# Shaping a minibinder for the small subunit of molybdopterin converting factor

Our target was the small subunit of molybdopterin converting factor from Bacillota, a sulfur carrier in molybdenum cofactor synthesis. The site was a largely hydrophobic face of its beta sheet, bordered by a helix, loops and the C-terminal tail.

Target sequence: MIEVRLFATFREGREKVQFLDPKTYKNAYEVLDYLQIPYEDVAIYLINGRHAKLDDYIKEGDILAIFPPVGGG

Starting binder, 90 residues: DLSMSDLLRIILAEHAPAARRSPEARRIYELLQKVLAVAEKKEAEGGESLSEKQVEEVRRAFEREIAKMIDPRNKKRAEDIMEMVLYIVR

The predicted pose of the binder on its target:
Amino acid sequence: MIEVRLFATFREGREKVQFLDPKTYKNAYEVLDYLQIPYEDVAIYLINGRHAKLDDYIKEGDILAIFPPVGGG
Amino acid sequence: DLSMSDLLRIILAEHAPAARRSPEARRIYELLQKVLAVAEKKEAEGGESLSEKQVEEVRRAFEREIAKMIDPRNKKRAEDIMEMVLYIVR
């Protein structure tokens, strides 16, 4: 399993922590598709606390953090 | 690869419009600038994260500012910022 941590507005209507199977979701694009989060809404993406690209491979035990822009409106 | 300080700069820039409109939001902007300075110093020393003591100091500083806030939208934004900052610097 991987752990996906959502922050700020990404938690609206969603569990703030998601557990997903890395055999099903190979990178953040597939995770974001599942969550119905537009790719352009991601301001910061971290794997295990380190900045990562959305197409970086994810593996068993990874912890993902996905941050929206904080500017709101 | 973005460093801790690079990530903090992204948050700082995104918060800047709110800081220009509100004194409460400006105090968070100023706190973010202080955290950025601490992060830059740690990185200059070869570190990639703040110590547990430094993380706790950052948390307390955010909590003190949040406790003073009147506007609930500023309060929510500051809480979201605090959580993201603590995740980045830890």
């Amino acid at each position: 399993m991987i752990e996906v941590r959502l922050f700020a507005t990404f938690r609206e209507g969603r569990e703030k922590v998601q557990f997903l199977d890395p055999k099903t979701y190979k990178n953040a694009y597939e995770v974001l598709d599942y969550l119905q989060i537009p790719y352009e809404d991601v301001a910061i993406y971290l794997i295990n606390g380190r900045h990562a690209k959305l197409d970086d491979y994810i593996k068993e035990g990874d912890i993902l953090a996905i941050f929206p822009p904080v500017g709101g409106g | 690869d973005l460093s801790m300080s690079d990530l903090l700069r992204i948050i700082l820039a995104e918060h800047a419009p709110a800081a220009r409109r509100s004194p409460e939001a400006r105090r968070i902007y100023e706190l973010l600038q202080k955290v950025l300075a601490v992060a830059e110093k740690k990185e200059a020393e070869g570190g990639e994260s703040l110590s547990e003591k430094q993380v706790e100091e950052v948390r307390r500083a955010f909590e003190r500012e949040i406790a003073k806030m009147i506007d609930p939208r500023n309060k929510k934004r500051a809480e979201d910022i605090m959580e993201m900052v603590l995740y980045i610097v830890r």

At the outset, binder helix 1 lay against the target's Ile44 and reached toward its tail, while helix 4 covered the target's Phe7 and Phe67. Every structure and binding outcome here was computed, not measured. Each variant was built on the best design so far, the current lead, and compared with it.

## Helix 1 and the binder's N-terminus

Compared with the starting design, the binder carrying E14N showed a predicted gain in affinity. Glu14, in helix 1, had rested on the target's Pro69 and hydrogen-bonded to the backbone of Val70. Asparagine kept the Pro69 contact and formed a backbone-to-backbone hydrogen bond with Gly72, while the binder's Ala18 and Arg77 settled against Gly71. A shorter, neutral side chain may have let the tail lie closer. This became the current lead.

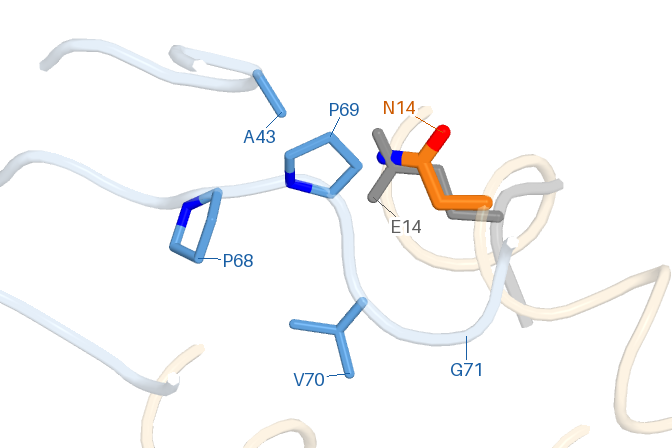
E14N, with the old side chain in gray, the new one in orange, and target residues including Pro69, Val70 and Gly71 in blue. Only one of the repeated predictions is pictured each time, with dashes for its possible hydrogen bonds; the text follows the consensus of the predictions, so the two can differ.

In the L2S variant, modelled binding was weaker than in the current lead. Both side chains, in the binder's N-terminal loop, touched the target's His51, but serine probably offered the ring too little nonpolar surface. Leucine stayed.

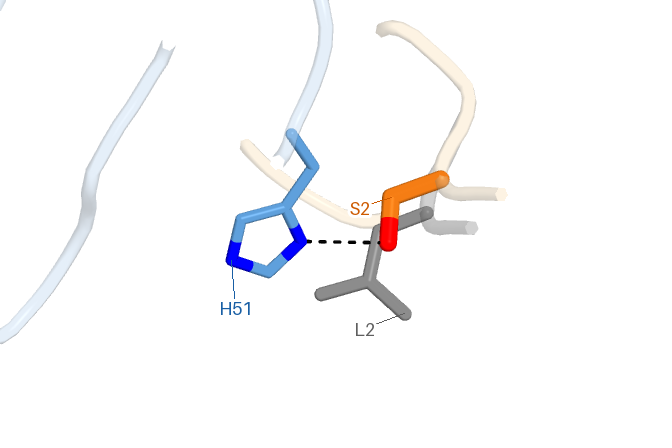
L2S beside the target's His51.

Against the current lead, N14P was predicted to lose on binding. The backbone bond to the target's Gly72 survived, but the contact with Pro69 went. The binder's Ala18 and Arg77 also stopped packing against Gly71, although Arg77 gained a hydrogen bond to its backbone. Proline may have distorted helix 1, and it was not kept.

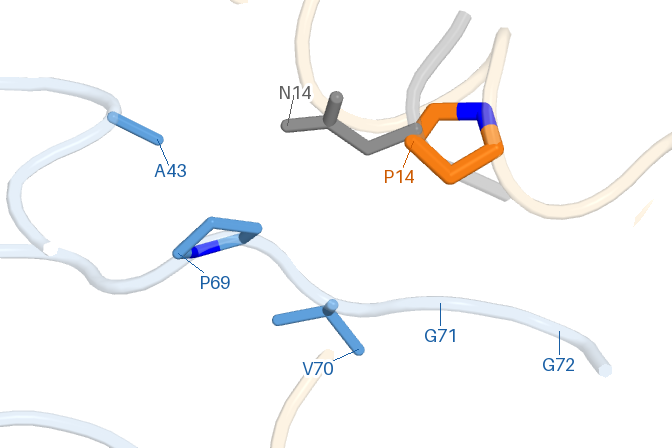
N14P with the target's Ala43 and Pro69 through Gly72.

The binder carrying D1S, S5A, A39V and R64K gained predicted affinity and became the current lead. Position 1 only grazed the target's His51 before and after, and the others, in helices 1, 2 and 3, had no lasting target contact. Elsewhere, the binder's Leu2 gained a backbone hydrogen bond to His51, and Ala18 eased off the target's Gly71. That bond may have helped, but we cannot credit any single mutation.

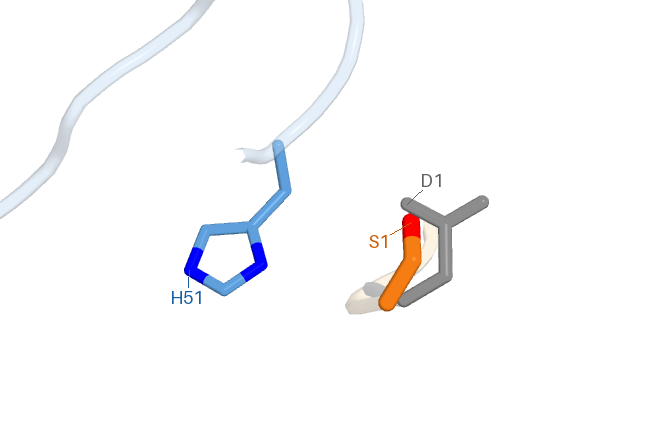
D1S near the target's His51.

## The sheet face and its edges

In the variant with I11Q, H15R, E48Q and M84L, computed binding was far weaker, and the binder could not be placed reliably. Ile11 had covered the target's Ile44, His15 had brushed its tail, and Glu48, in a binder loop, had formed a salt bridge with its Arg50. Met84 had nestled among the target's Phe7, Phe67 and Val70. Lost hydrophobic fit or charge pairing could have contributed, and the set was dropped.

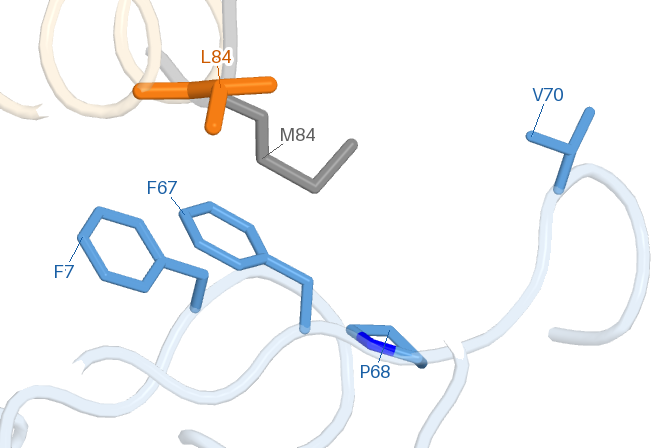
M84L among the target's Phe7, Phe67, Pro68 and Val70.

Together, L2F, L7F, E48D and I81L lost heavily to the current lead on predicted binding. No trustworthy arrangement emerged, so we have only the old contacts: binder Leu2 and Leu7 on the target's His51, Leu7 also on Ile44, Glu48 with Arg50, and Ile81 on Val70. The new rings may have crowded His51, or the shorter aspartate may have fallen short of Arg50.

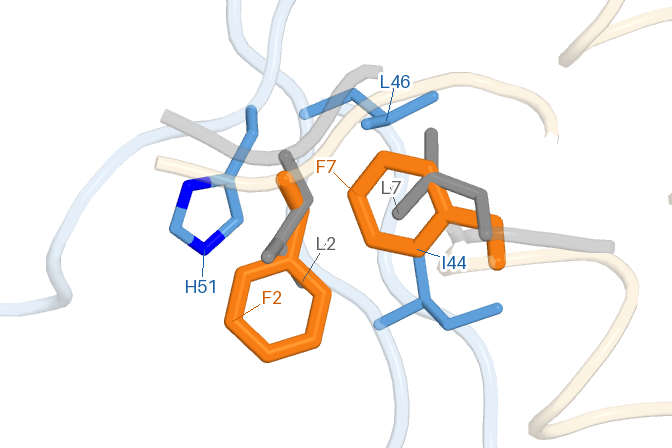
L7F and L2F with the target's Ile44, Leu46 and His51.

The binder carrying L2P, L7V, N14Q and Y87F showed a large loss of predicted affinity, and its position on the target was uncertain. These mutations altered the partners of the target's His51, Ile44 and Pro69, along with the helix 4 tyrosine lying across the sheet. Their effects could not be separated, and none was carried forward.

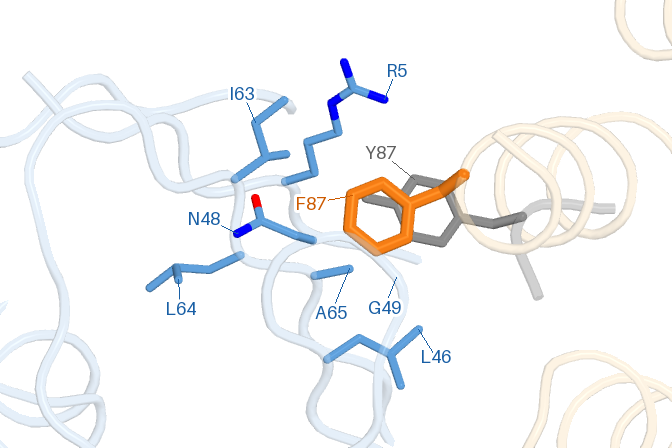
Y87F with target residues including Arg5, Leu46, Ile63 and Ala65.

In the A18E variant, modelled binding was about as strong as in the current lead. Glutamate, in helix 1, leaned on the target's Gly71, which alanine had only skimmed. A fuller contact brought no evident benefit, so alanine stayed.

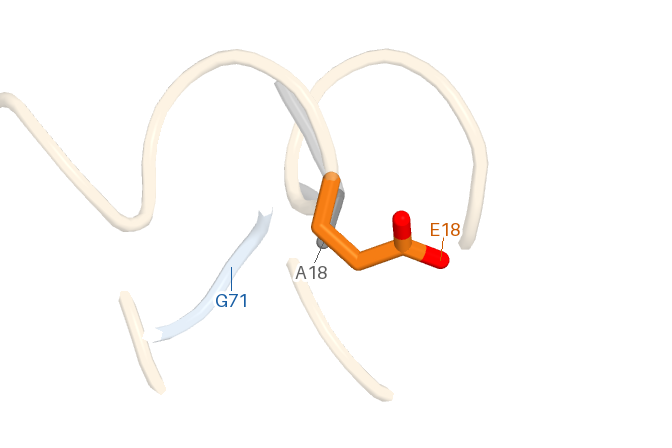
A18E beside the target's Gly71.

Against the current lead, Y87A was predicted to lose by a wide margin. The binder's Tyr87 had spanned the target's Arg5, Phe7, Leu46, Ala65 and Phe67, and with alanine there was no dependable model of the complex. This single mutation suggested that the tyrosine was an anchor, covering a surface that a methyl group could not.

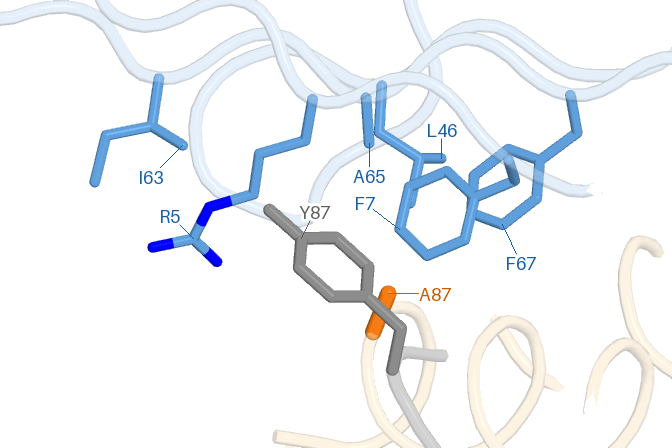
Y87A facing target residues including Arg5, Phe7, Leu46 and Phe67.

The binder carrying P23R showed essentially no change in predicted affinity. Neither residue at this helix 2 position held on to the target. The binder's Pro17 picked up a contact with the target's Gly72, but the current lead stood.

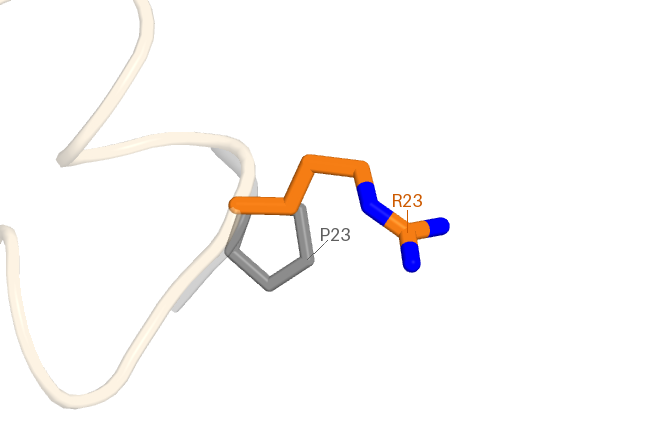
P23R, with no target residue near enough to be drawn.

## Along the target's tail

In the I81K variant, computed binding was far weaker than in the current lead. Lysine, in helix 4, still lay against the target's Val70 and even hydrogen-bonded to its backbone, while the binder's Arg77 lost its own Val70 contact. Placing a charge against a hydrophobic side chain, one turn from an arginine, plausibly cost more than the new bond returned.

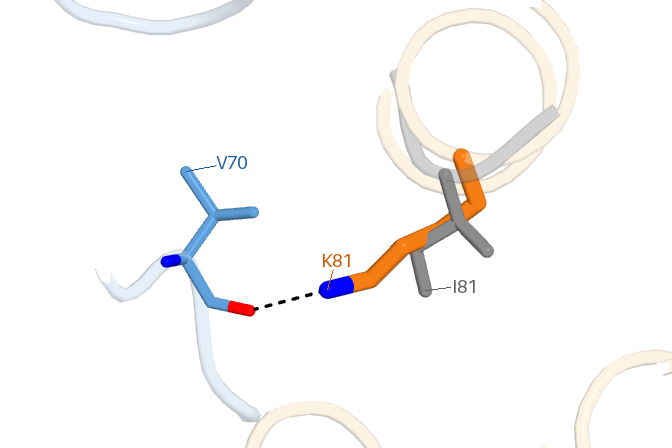
I81K beside the target's Val70.

The combination of I10V, E48D, D80L and M84L fell far behind the current lead on predicted binding, with no convincing placement. The binder's Ile10 had touched the target's Ile44, Glu48 had paired with Arg50, and Asp80 had rested on Ala8. Met84 had bridged sheet and tail, a job that branched leucine might do less well. But neither M84L nor the others was tested alone.

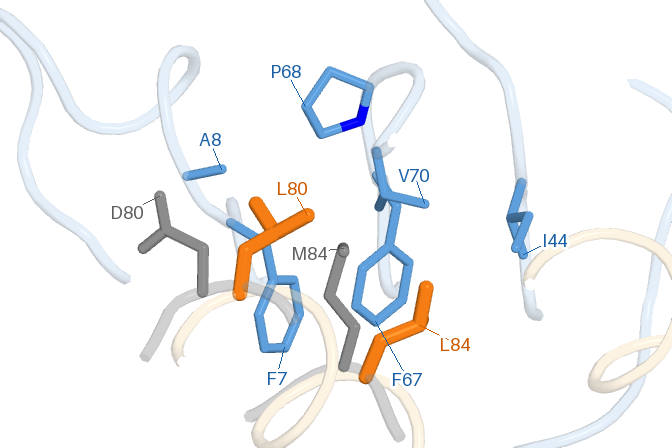
M84L and D80L with target residues including Phe7, Ala8, Phe67 and Val70.

Compared with the current lead, the binder carrying N14L showed a large drop in predicted affinity. In that lead, Asn14 simply rested on the target's Pro69. Leucine added Val70 and a backbone bond with Gly71, and the binder's Leu7 reached the target's Leu46. Meanwhile, binder Leu2 lost its hydrogen bond to His51, and Arg77 left Val70. The binder may have shifted, but these contacts did not explain so large a drop.

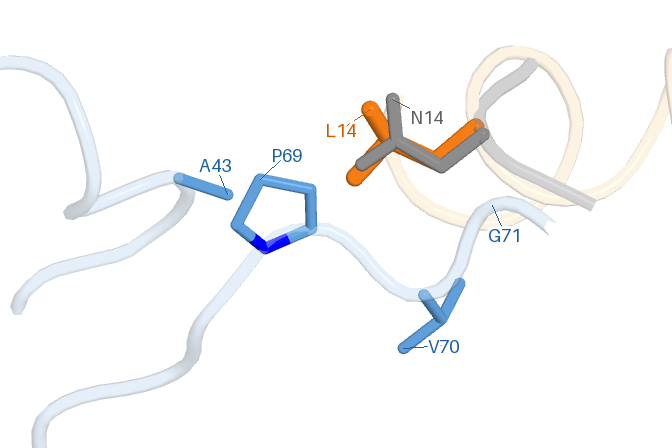
N14L with the target's Ala43, Pro69, Val70 and Gly71.

In the H15Y variant, modelled binding was stronger, and this became the current lead. Like histidine, tyrosine made only glancing contact with the target's Val70 and Gly71, but the binder's Ala18 returned to Gly71. The tyrosine may have acted indirectly, helping to seat helix 1 against the tail.

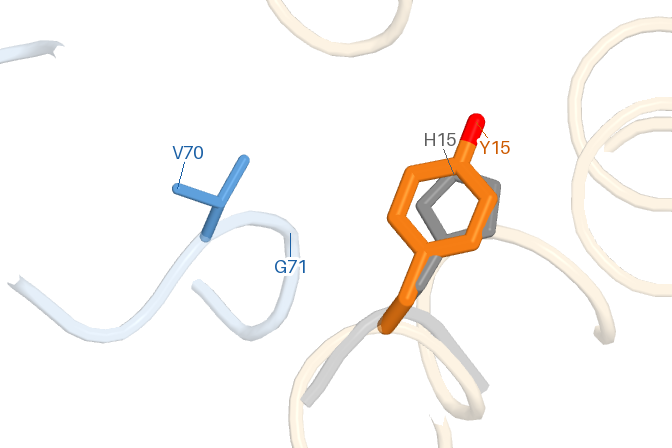
H15Y near the target's Val70 and Gly71.

## Helix 4 and the surrounding contacts

Against the current lead, E83W lost heavily on predicted binding. The binder's Glu83 had pressed against the target's Phe7 and formed a salt bridge with Arg11. Tryptophan gave up the bridge and scarcely reached Phe7. At the target's Gly71, binder Asn14 gained a backbone bond while Ala18 lost contact. This edge appeared to need a complementary charge more than a large ring.

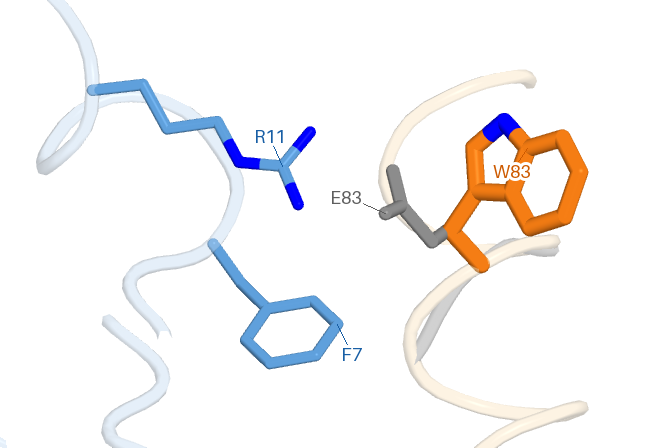
E83W with the target's Phe7 and Arg11.

The binder carrying Y87F alone showed a large loss of predicted affinity. Phenylalanine touched the same target residues as tyrosine, so the contacts did not explain it. The hydroxyl may have supplied a polar interaction or helped orient the ring. Tyrosine stayed.

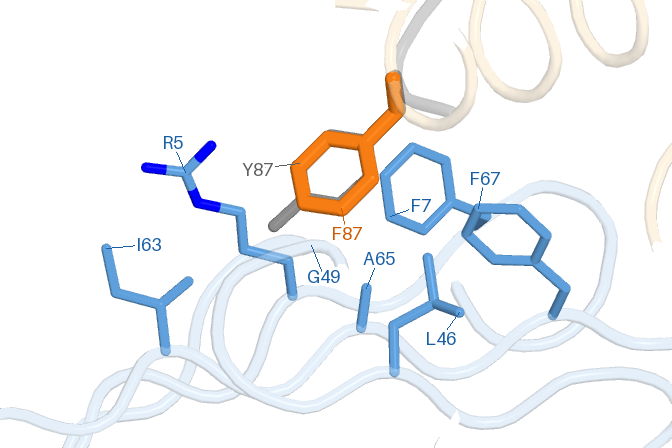
Y87F with target residues including Arg5, Phe7, Leu46, Gly49 and Phe67.

In the variant with L2F, E48N, I81R and I88V, computed binding was far weaker than in the current lead, and the complex was poorly defined. The mutations enlarged the partner of the target's His51, neutralized that of Arg50, charged that of Val70 and trimmed that of Phe67. I81R echoed the earlier lysine, although any of them could have contributed.

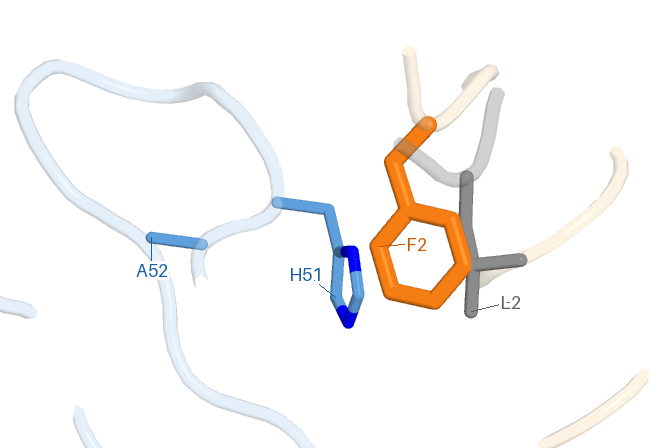
L2F, with the variant laid onto the earlier design's pose, near the target's His51 and Ala52.

Together, L2H, L7Y, I10F and I88Y were predicted to trail the current lead by a long way, with no reliable docked structure. Aliphatic side chains that had fitted against the target's His51, Ile44 and Phe67 all became rings, which perhaps left the helices too little room to approach the sheet.

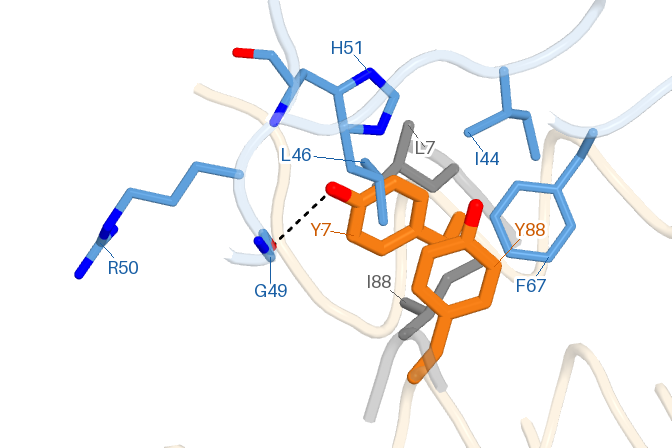
L7Y and I88Y with target residues including Ile44, Leu46, His51 and Phe67.

The binder carrying R77A showed about the same predicted affinity as the current lead. Arginine had lain against the target's Val70, which alanine hardly reached, so that contact seemed dispensable. The mutation was not adopted.

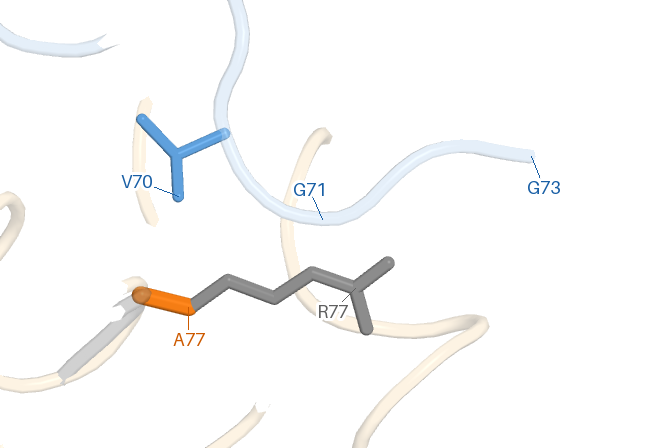
R77A near the target's Val70, Gly71 and Gly73.

## The whole interface

The best design was the H15Y variant, which also carried D1S, S5A, E14N, A39V and R64K. Its predicted binding was far better than that of the starting design.

Final sequence: SLSMADLLRIILANYAPAARRSPEARRIYELLQKVLAVVEKKEAEGGESLSEKQVEEVRRAFEKEIAKMIDPRNKKRAEDIMEMVLYIVR

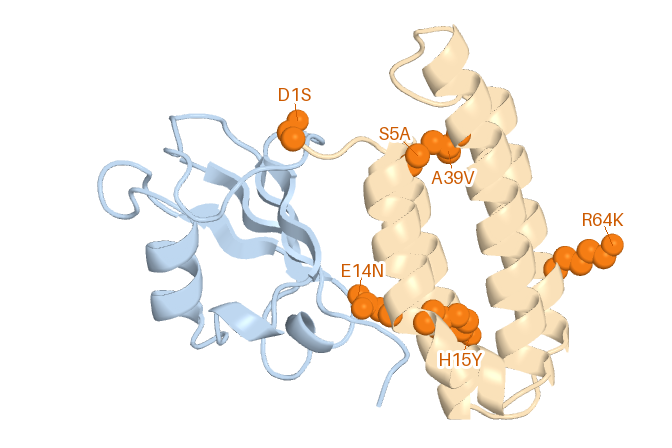
The final complex, with the target in pale blue, the binder in pale orange and side chains that differ from the start as orange spheres.

So what did this target want? The predictions most clearly favored keeping the binder's helix 4 contacts: tyrosine at 87, hydroxyl included, across the sheet; glutamate at 83 opposite the target's Arg11; and hydrophobic isoleucine at 81 against its Val70. They also favored leucine over serine at binder position 2, beside the target's His51.

The modelled interface also rested on the binder's aliphatic Leu7, Ile10 and Ile11 around the target's Ile44, nonpolar Met84 and Ile88 on Phe67, and acidic Glu48 facing Arg50. These were changed only in groups, so their individual needs remained less certain.

Beside the target's tail, the predictions favored small, neutral, polar asparagine at binder position 14 and tyrosine at 15. They argued against proline or leucine at 14, a positive charge at 81, tryptophan at 83, and several new rings at once over the sheet. Above all, they favored preserving the hydrophobic center and its flanking salt bridges while refining the edges.